# Side-chain swaps in a nanobody against a Bacteroidota plasmid stabilization protein

The target is a plasmid stabilization protein from Bacteroidota.

Target sequence: MNFETSRQFDKMIFKIKDQSVKIRLKKIILRIAEAKNLNEIPNLTPIVGHPNYYRIKFGDYRVGISLEEDTIWFLYFGKRDESTYKKFP

Starting nanobody, numbered sequentially along the chain: EVQLVESGGGLVQPGGSLRLSCAASGRSISNYIMGWFRQAPGQEREFVALIFWNGALTDYSDSAKGRFTISRDNAKNTVYLQMNSLKPEDTGVYFCAALRLGLGGEWYWGQGTQVTVSS

The two are predicted to dock like this:
Amino acid sequence: MNFETSRQFDKMIFKIKDQSVKIRLKKIILRIAEAKNLNEIPNLTPIVGHPNYYRIKFGDYRVGISLEEDTIWFLYFGKRDESTYKKFP
Amino acid sequence: EVQLVESGGGLVQPGGSLRLSCAASGRSISNYIMGWFRQAPGQEREFVALIFWNGALTDYSDSAKGRFTISRDNAKNTVYLQMNSLKPEDTGVYFCAALRLGLGGEWYWGQGTQVTVSS
Repeated sequence: MNFETSRQFDKMIFKIKDQSVKIRLKKIILRIAEAKNLNEIPNLTPIVGHPNYYRIKFGDYRVGISLEEDTIWFLYFGKRDESTYKKFP
Repeated sequence: EVQLVESGGGLVQPGGSLRLSCAASGRSISNYIMGWFRQAPGQEREFVALIFWNGALTDYSDSAKGRFTISRDNAKNTVYLQMNSLKPEDTGVYFCAALRLGLGGEWYWGQGTQVTVSS
């Protein structure tokens, strides 16, 4: 399974200032990298109305991903209120 | 498959500095989390530092914080570990490691470079 990130995802993670948020995000990314399938990823939910798009929740934050063929795209990181405003999905 | 070759190890006095390099080949490291681990004789391999694909996120062991800096240059396909204020406890074989991102990622390891801190 291949991995890709969008420019927006990379920009969003560069802006993180809160150390506790960084720690939790690092753990989630490592968990995804080591998982054999999506079922092993905790708090992963599909996004209603958007096939192949998923959200991973932790506290007030969300990681947005899509699964296309054999590639996971990391598309979004931010607070839940920001995802609708920043056009994710 | 990514292949990793470490260099820059050696003998250094306490308080000294070394810079380790990890040259990657076979694949671009732009899709990898890169790291450094170390192993002293008779001990298990222990985590030293990680750096994520774009450098935005890094992690350090308690013993490395404040003294070691991990960095990467994706254009040169290379990862570095700057080690300052070295102590005898830092002695060991230092391994570069790569974790390919995506489902079913596996760790890949270099062969290691020896660091010896002794007066």

All structures and binding changes described here are computational predictions, not experimental observations.

## Phe52 to Ile

Swapping Phe52 to Ile places the variant below the baseline, here the starting nanobody, in predicted binding. In CDR2, the phenyl ring lies against target Lys26, Ile29 and Leu30, all on one helix. Isoleucine leaves this patch and only grazes target Ile13, and binder Thr58 loses its backbone hydrogen bond to target Lys26. The shorter, branched side chain probably cannot span the helix face.

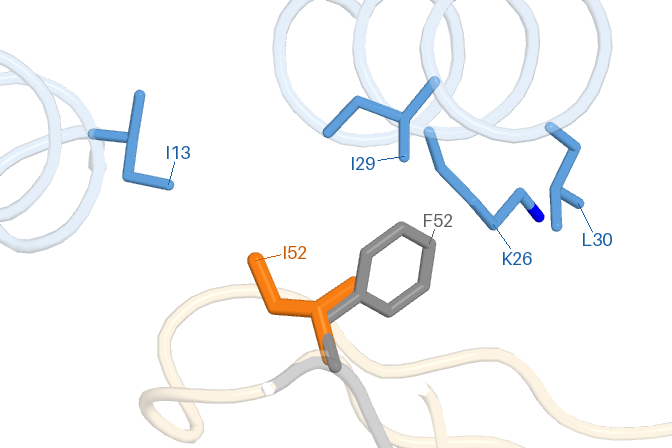
Binder Phe52 to Ile, with the old side chain gray, the new one orange, and target Ile13, Lys26, Ile29 and Leu30 blue. The close-ups each come from a single predicted structure, whose polar contacts are dashed; the text follows the consensus of the predictions, so the two can differ.

## Leu101 to Ile

As far as predicted binding goes, Leu101 to Ile is neutral. This CDR3 leucine rests on target Phe3, and isoleucine keeps that contact while adding target Ala33 and Phe74. The extra contacts bring no evident benefit, and the baseline keeps leucine.

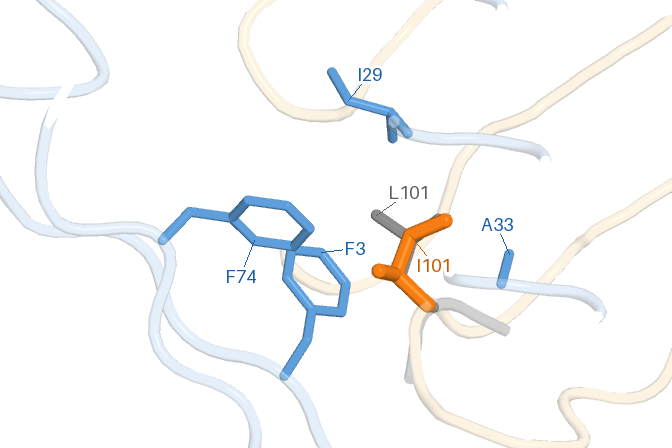
Binder Leu101 to Ile, with target Phe3, Ile29, Ala33 and Phe74.

## Ile33 to Lys

Following Ile33 to Lys, the nanobody is predicted to bind far more weakly. Ile33 in CDR1 makes a nonpolar contact with target Leu30. The variant cannot be placed reliably on the target, so its contacts are unknown, but burying a charge against leucine is a plausible cost.

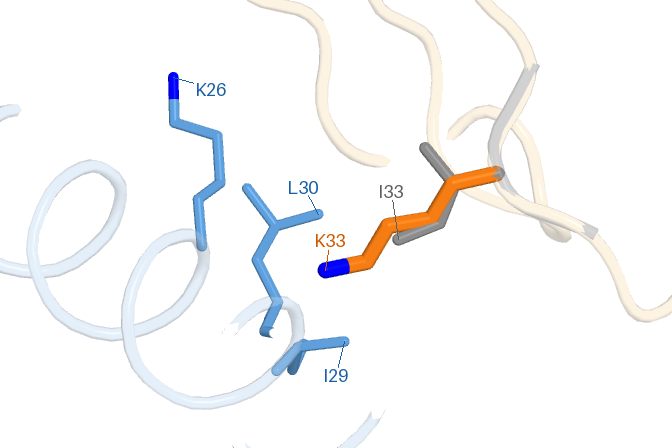
Binder Ile33 to Lys, overlaid on the baseline pose, with target Lys26, Ile29 and Leu30.

## Phe52 to Leu, Ala56 to Ser, Leu103 to Gly and Gly104 to Pro

Computed binding after Phe52 to Leu, Ala56 to Ser, Leu103 to Gly and Gly104 to Pro is much weaker, and no dependable complex emerges. In the baseline, binder Ala56 touches target Ile13 and Phe14, and binder Gly104 forms a backbone hydrogen bond with target Ala35. The swaps reduce nonpolar surface in two loops and introduce a proline, which restricts the backbone and lacks an amide hydrogen. Their effects cannot be separated.

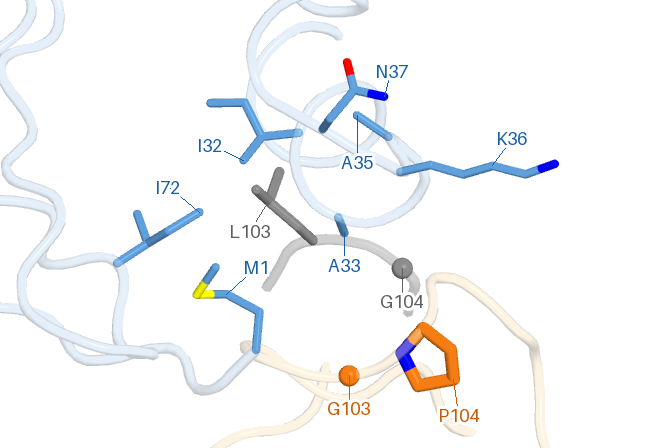
Binder Leu103 to Gly and Gly104 to Pro, overlaid on the baseline pose, near target Met1, Ala35, Asn37 and Ile72.

## Leu103 to Pro

The prediction for Leu103 to Pro puts it below the baseline. Leucine reaches from CDR3 to target Met1, Ala35, Asn37, Leu38 and Ile72, of which proline retains only Met1 and Ile72. The compact ring appears to fill this largely hydrophobic site less completely.

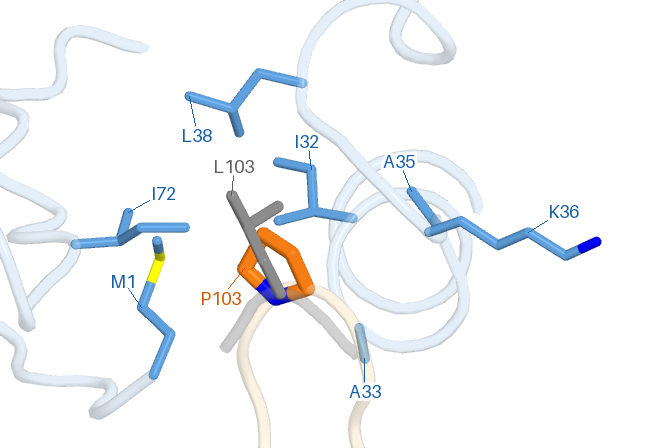
Binder Leu103 to Pro, with target Met1, Ala35, Leu38 and Ile72.

## Leu101 to Phe

For modelled binding, Leu101 to Phe is neutral. Like isoleucine, phenylalanine preserves the contact with target Phe3 and extends to target Ala33 and Phe74. The position seems to accept hydrophobic side chains of quite different shapes. The swap is not carried forward.

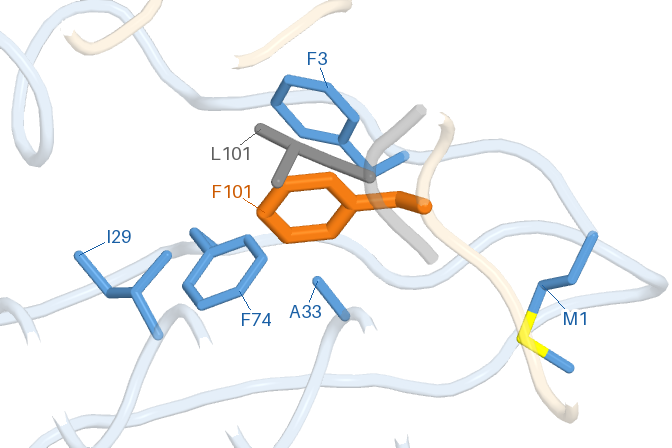
Binder Leu101 to Phe, with target Phe3, Ala33 and Phe74.

## Asn54 to Ser, Leu99 to Lys, Gly102 to Arg and Leu103 to Gly

With Asn54 to Ser, Leu99 to Lys, Gly102 to Arg and Leu103 to Gly, the nanobody is expected to bind much more weakly. Before the swaps, binder Asn54 meets target Phe14, binder Leu99 covers target Ala33, and binder Gly102 skims the target's N-terminus. The variant has no trustworthy placement. Adding long cationic side chains to a close-fitting CDR3 while removing its leucines may be responsible, although no swap is isolated.

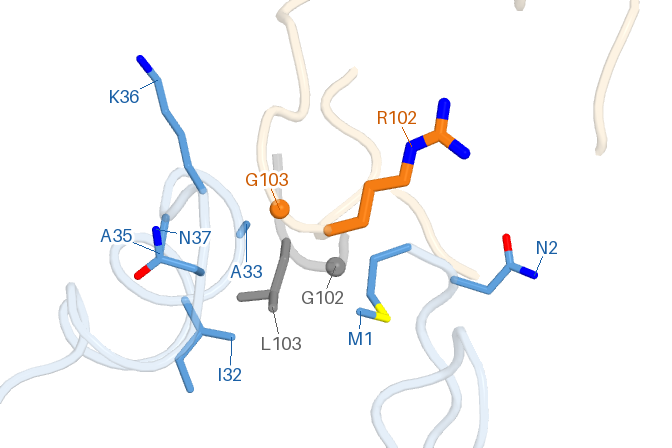
Binder Leu103 to Gly and Gly102 to Arg, overlaid on the baseline pose, near target Met1, Asn2, Ile32 and Ala33.

## Leu103 to Thr

Leu103 to Thr ranks below the baseline in predicted binding. Threonine only brushes target Met1, Ala33 and Ala35, and does not reach target Leu38 or Ile72 as leucine does. Together with the proline variant, this suggests that the site favors a longer nonpolar side chain.

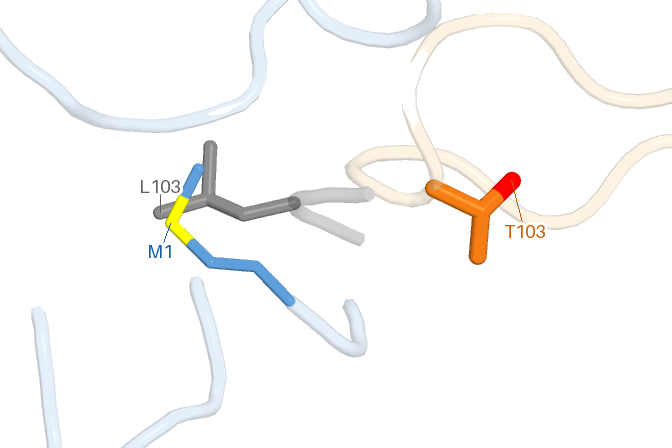
Binder Leu103 to Thr beside target Met1, with the baseline nanobody overlaid on the variant's pose.

## Phe52 to Leu, Asn54 to Ser, Leu103 to Gly and Gly105 to Ser

In terms of computed binding, combining Phe52 to Leu, Asn54 to Ser, Leu103 to Gly and Gly105 to Ser is highly detrimental. The swaps remove the binder's ring at 52 and side chain at 103, and alter Gly105, whose backbone bonds to that of target Ala33. Lost hydrophobic packing is a likely contributor, but the variant's position on the target is too uncertain to confirm it.

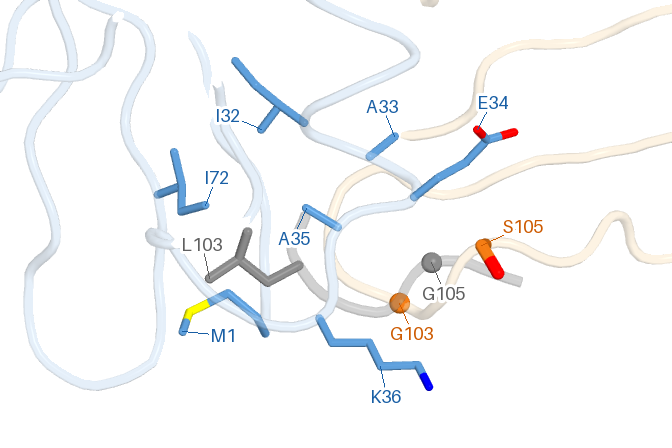
Binder Leu103 to Gly and Gly105 to Ser, overlaid on the baseline pose, near target Met1, Ala33, Glu34 and Ala35.

## Asn31 to His, Ala56 to Tyr, Thr58 to Tyr and Leu101 to Met

Following Asn31 to His, Ala56 to Tyr, Thr58 to Tyr and Leu101 to Met, the nanobody is predicted to bind more strongly, and this variant becomes the baseline. In CDR1, His31 settles against target Phe3, which asparagine hardly reaches. Binder Tyr56 keeps alanine's contacts with target Ile13 and Phe14, adds packing and a hydrogen bond to target Lys22, and bonds to the target backbone at Phe14 and Ile16.

Binder Met101 extends beyond target Phe3 to Ile29 and Ala33, while binder Tyr58 simply preserves the backbone bond to target Lys26. Binder Trp53 gives up its contacts with target Phe9 and Asp10. The added interactions plausibly outweigh that loss, but no single swap can be credited.

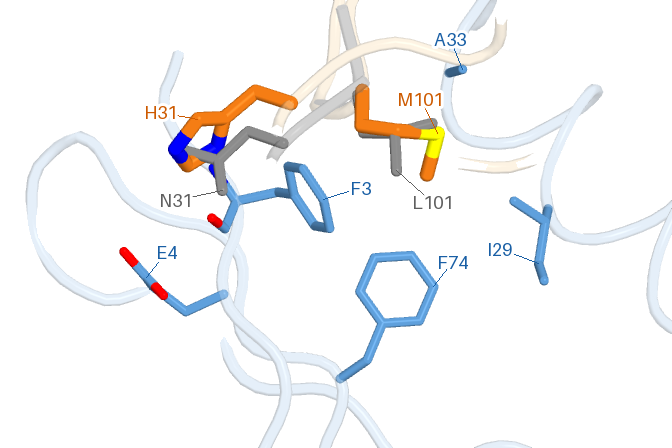
Binder Leu101 to Met and Asn31 to His, with target Phe3, Glu4, Ile29, Ala33 and Phe74.

## Phe52 to Leu

Predicted binding after Phe52 to Leu is much weaker than that of the new baseline. Where phenylalanine covers target Lys26, Ile29 and Leu30, leucine makes only a glancing contact with Ile29. Binder Met101 also loses target Ala33. As with isoleucine, hydrophobicity alone seems insufficient without the reach and flat face of the ring.

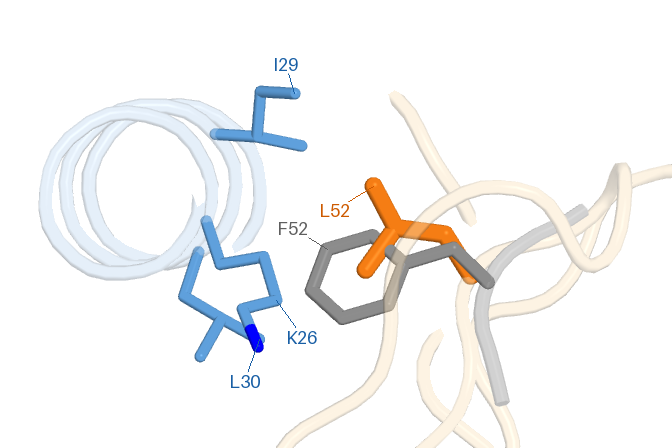
Binder Phe52 to Leu, with target Lys26, Ile29 and Leu30.

## His31 to Ser, Gly102 to Lys, Leu103 to Gly and Gly105 to Ser

Modelling places the variant with His31 to Ser, Gly102 to Lys, Leu103 to Gly and Gly105 to Ser far below the baseline. Binder Ser31 loses target Phe3, and binder Gly103 loses the packing that leucine now makes with target Met1, Ile32 and Leu38. Binder Lys102 scarcely meets target Asn2. Binder Ser105 trades the backbone bond with target Ala33 for packing and a hydrogen bond at Glu34, which apparently does not offset the combined losses.

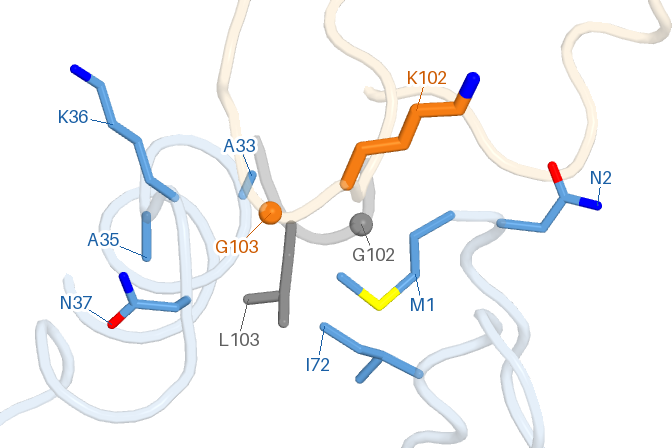
Binder Leu103 to Gly and Gly102 to Lys, with target Met1, Asn2, Ala33 and Ile72.

## Arg100 to His

As far as predicted binding goes, Arg100 to His is beneficial, and the swap joins the baseline. The CDR3 arginine hydrogen-bonds to target Asn2, whereas histidine only lightly touches target Met1 and Ala33, so its own contacts do not explain the gain. Nearby, binder Gly102 acquires a backbone bond with target Met1. Binder Leu50 and Leu57 gain target Leu30 and Leu25, respectively, while binder Leu103 loses target Leu38. The benefit may come indirectly, from how the loops sit.

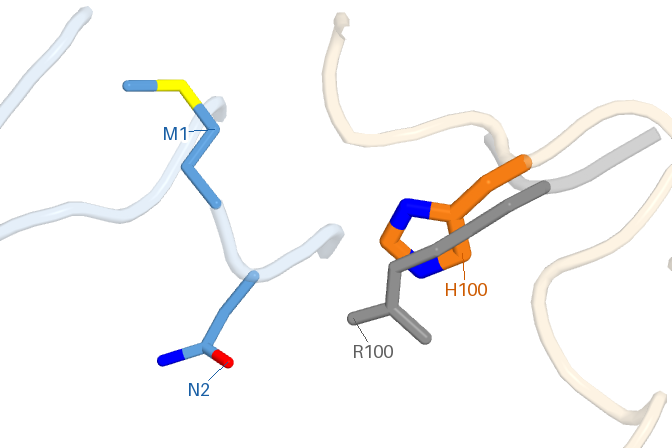
Binder Arg100 to His, with target Met1 and Asn2.

## Asn54 to Tyr

Following Asn54 to Tyr, the nanobody is expected to bind far more weakly. The CDR2 asparagine rests on target Phe14. Tyrosine instead lies against target Asp10 and Ile13 and hydrogen-bonds to target Thr5 and Asp10. Meanwhile, binder His31 and Tyr56 lose their bonds to the target backbone at Phe3 and Ile16, and Tyr56 no longer packs against target Lys22. The larger ring seems to gain its contacts at the expense of more valuable ones.

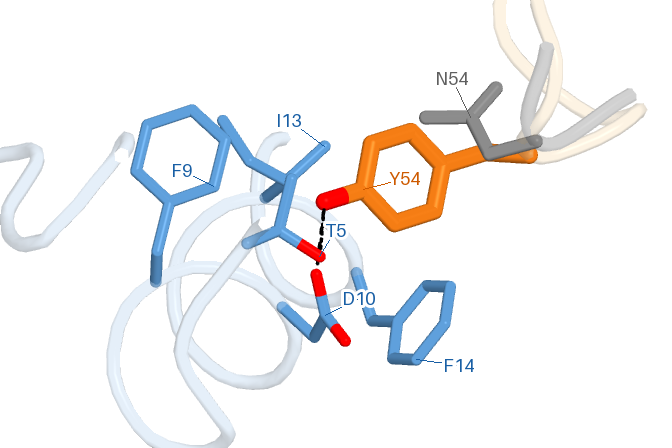
Binder Asn54 to Tyr, with target Thr5, Asp10, Ile13 and Phe14.

## His31 to Ser, Phe52 to Leu, Tyr56 to Ala and Leu103 to Gly

Modelled binding after His31 to Ser, Phe52 to Leu, Tyr56 to Ala and Leu103 to Gly is much weaker, with no reliable arrangement of the complex. Each swap shrinks a contacting side chain: in the baseline these meet target Phe3, Ile29, Lys22 and Ile72, respectively, among others. Trimming all three CDRs together probably leaves too little complementary surface.

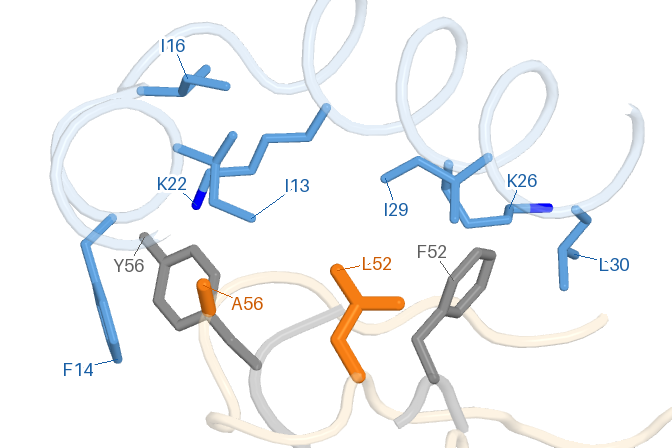
Binder Tyr56 to Ala and Phe52 to Leu, with target Ile13, Phe14, Lys22, Lys26, Ile29 and Leu30.

## Phe52 to Tyr, Leu57 to Val, Tyr58 to Val and Leu103 to Asn

The variant with Phe52 to Tyr, Leu57 to Val, Tyr58 to Val and Leu103 to Asn falls far below the baseline in predicted binding. Its contacts cannot be assigned with confidence. Binder Leu57 spans target Ile13, Lys22, Leu25 and Lys26, a reach that valine may lack, and asparagine at 103 would bring an amide to a nonpolar site. Any of the four swaps could contribute.

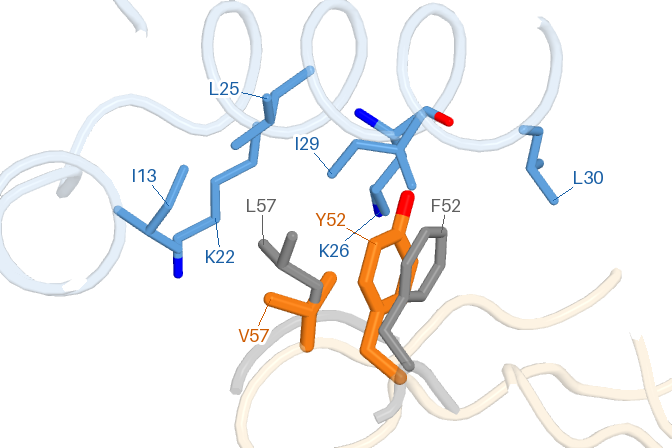
Binder Phe52 to Tyr and Leu57 to Val, overlaid on the baseline pose, near target Ile13, Lys22, Leu25, Lys26 and Ile29.

## Leu99 to Thr

For computed binding, Leu99 to Thr is strongly detrimental. In the baseline this CDR3 leucine lies over target Ala33 and Glu34 at the end of a helix. Threonine keeps only a marginal contact with Ala33, and binder Met101 loses its packing on the same residue. Leucine may both cover the helix end and support the neighboring part of the loop.

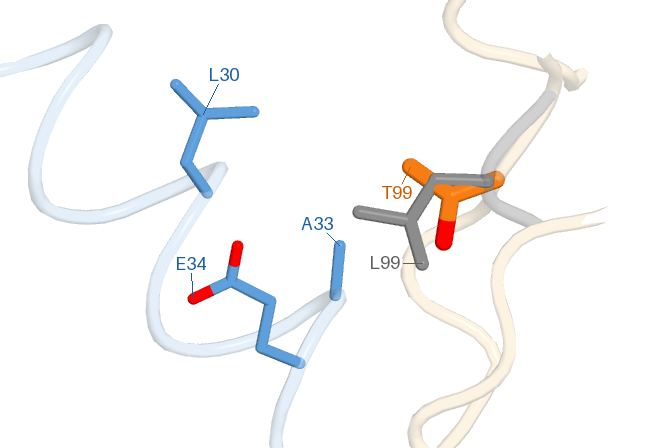
Binder Leu99 to Thr, with target Leu30, Ala33 and Glu34.

## His31 to Tyr, Trp53 to Tyr, Leu99 to Ile and Leu103 to Lys

With His31 to Tyr, Trp53 to Tyr, Leu99 to Ile and Leu103 to Lys, the nanobody is predicted to bind much more weakly and finds no well-defined position. In the baseline, binder Trp53 bridges target Phe3, Thr5 and Ile29, sharing Phe3 with binder His31. Reshaping this aromatic cluster and placing a charge near target Ile32 and Ile72 are both possible causes, and neither is tested alone.

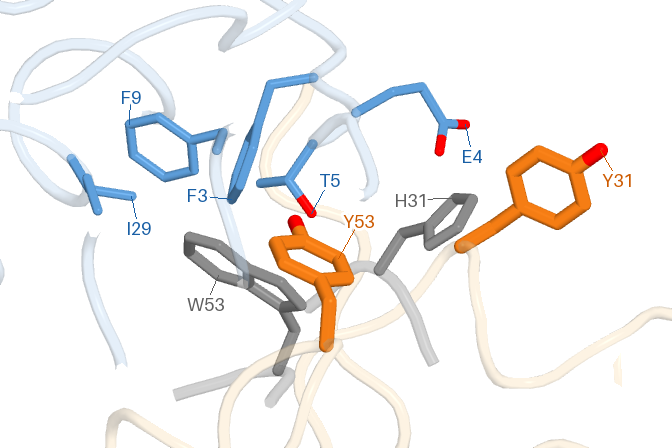
Binder Trp53 to Tyr and His31 to Tyr, with target Phe3, Glu4, Thr5, Phe9 and Ile29.

## Tyr56 to Leu

Predicted binding after Tyr56 to Leu is much weaker. Leucine still touches target Ile13 and Phe14, but loses tyrosine's packing against target Lys22 and its hydrogen bond to the backbone of target Ile16. The bond between binder Gly102 and target Met1 also disappears. The long ring and its hydroxyl appear to supply what a purely aliphatic side chain cannot, and tyrosine is retained.

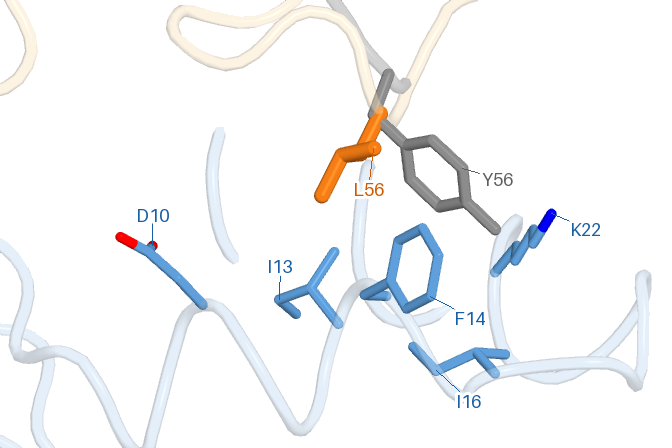
Binder Tyr56 to Leu, with target Ile13, Phe14, Ile16 and Lys22.

## Final design and target preferences

The best design carries Asn31 to His, Ala56 to Tyr, Thr58 to Tyr, Arg100 to His and Leu101 to Met. Its interface is modelled with confidence, and its predicted binding is far better than that of the starting nanobody.

Final sequence: EVQLVESGGGLVQPGGSLRLSCAASGRSISHYIMGWFRQAPGQEREFVALIFWNGYLYDYSDSAKGRFTISRDNAKNTVYLQMNSLKPEDTGVYFCAALHMGLGGEWYWGQGTQVTVSS

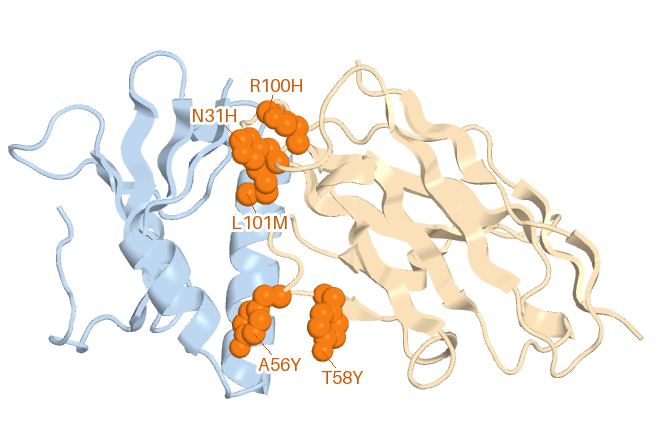
The final complex, with the target pale blue, the binder pale orange and the side chains that differ from the start as orange spheres.

The predictions favor a binder that covers the target helix from Lys22 to Glu34 with nonpolar side chains and secures the edges with hydrogen bonds to the target backbone. Single swaps support binder Phe52 across target Lys26, Ile29 and Leu30, and binder Tyr56 among target Ile13, Phe14 and Lys22. They also support aliphatic side chains at three binder positions: Ile33 on target Leu30, Leu99 on target Ala33, and Leu103 beside target Met1 and Ile72. Histidine is preferred to arginine at binder position 100, perhaps indirectly, while position 101 accepts several hydrophobic residues against target Phe3.

The roles of binder His31, Trp53 and Leu57, and of the backbone bonds made by Gly102 and Gly104, rest on modelled contacts and combined swaps, so they are less certain. The predictions disfavor a lysine at binder position 33, aliphatic replacements for the rings at 52 and 56, shorter or polar residues at 99 and 103, and a bulky ring at 54, even one that forms new hydrogen bonds.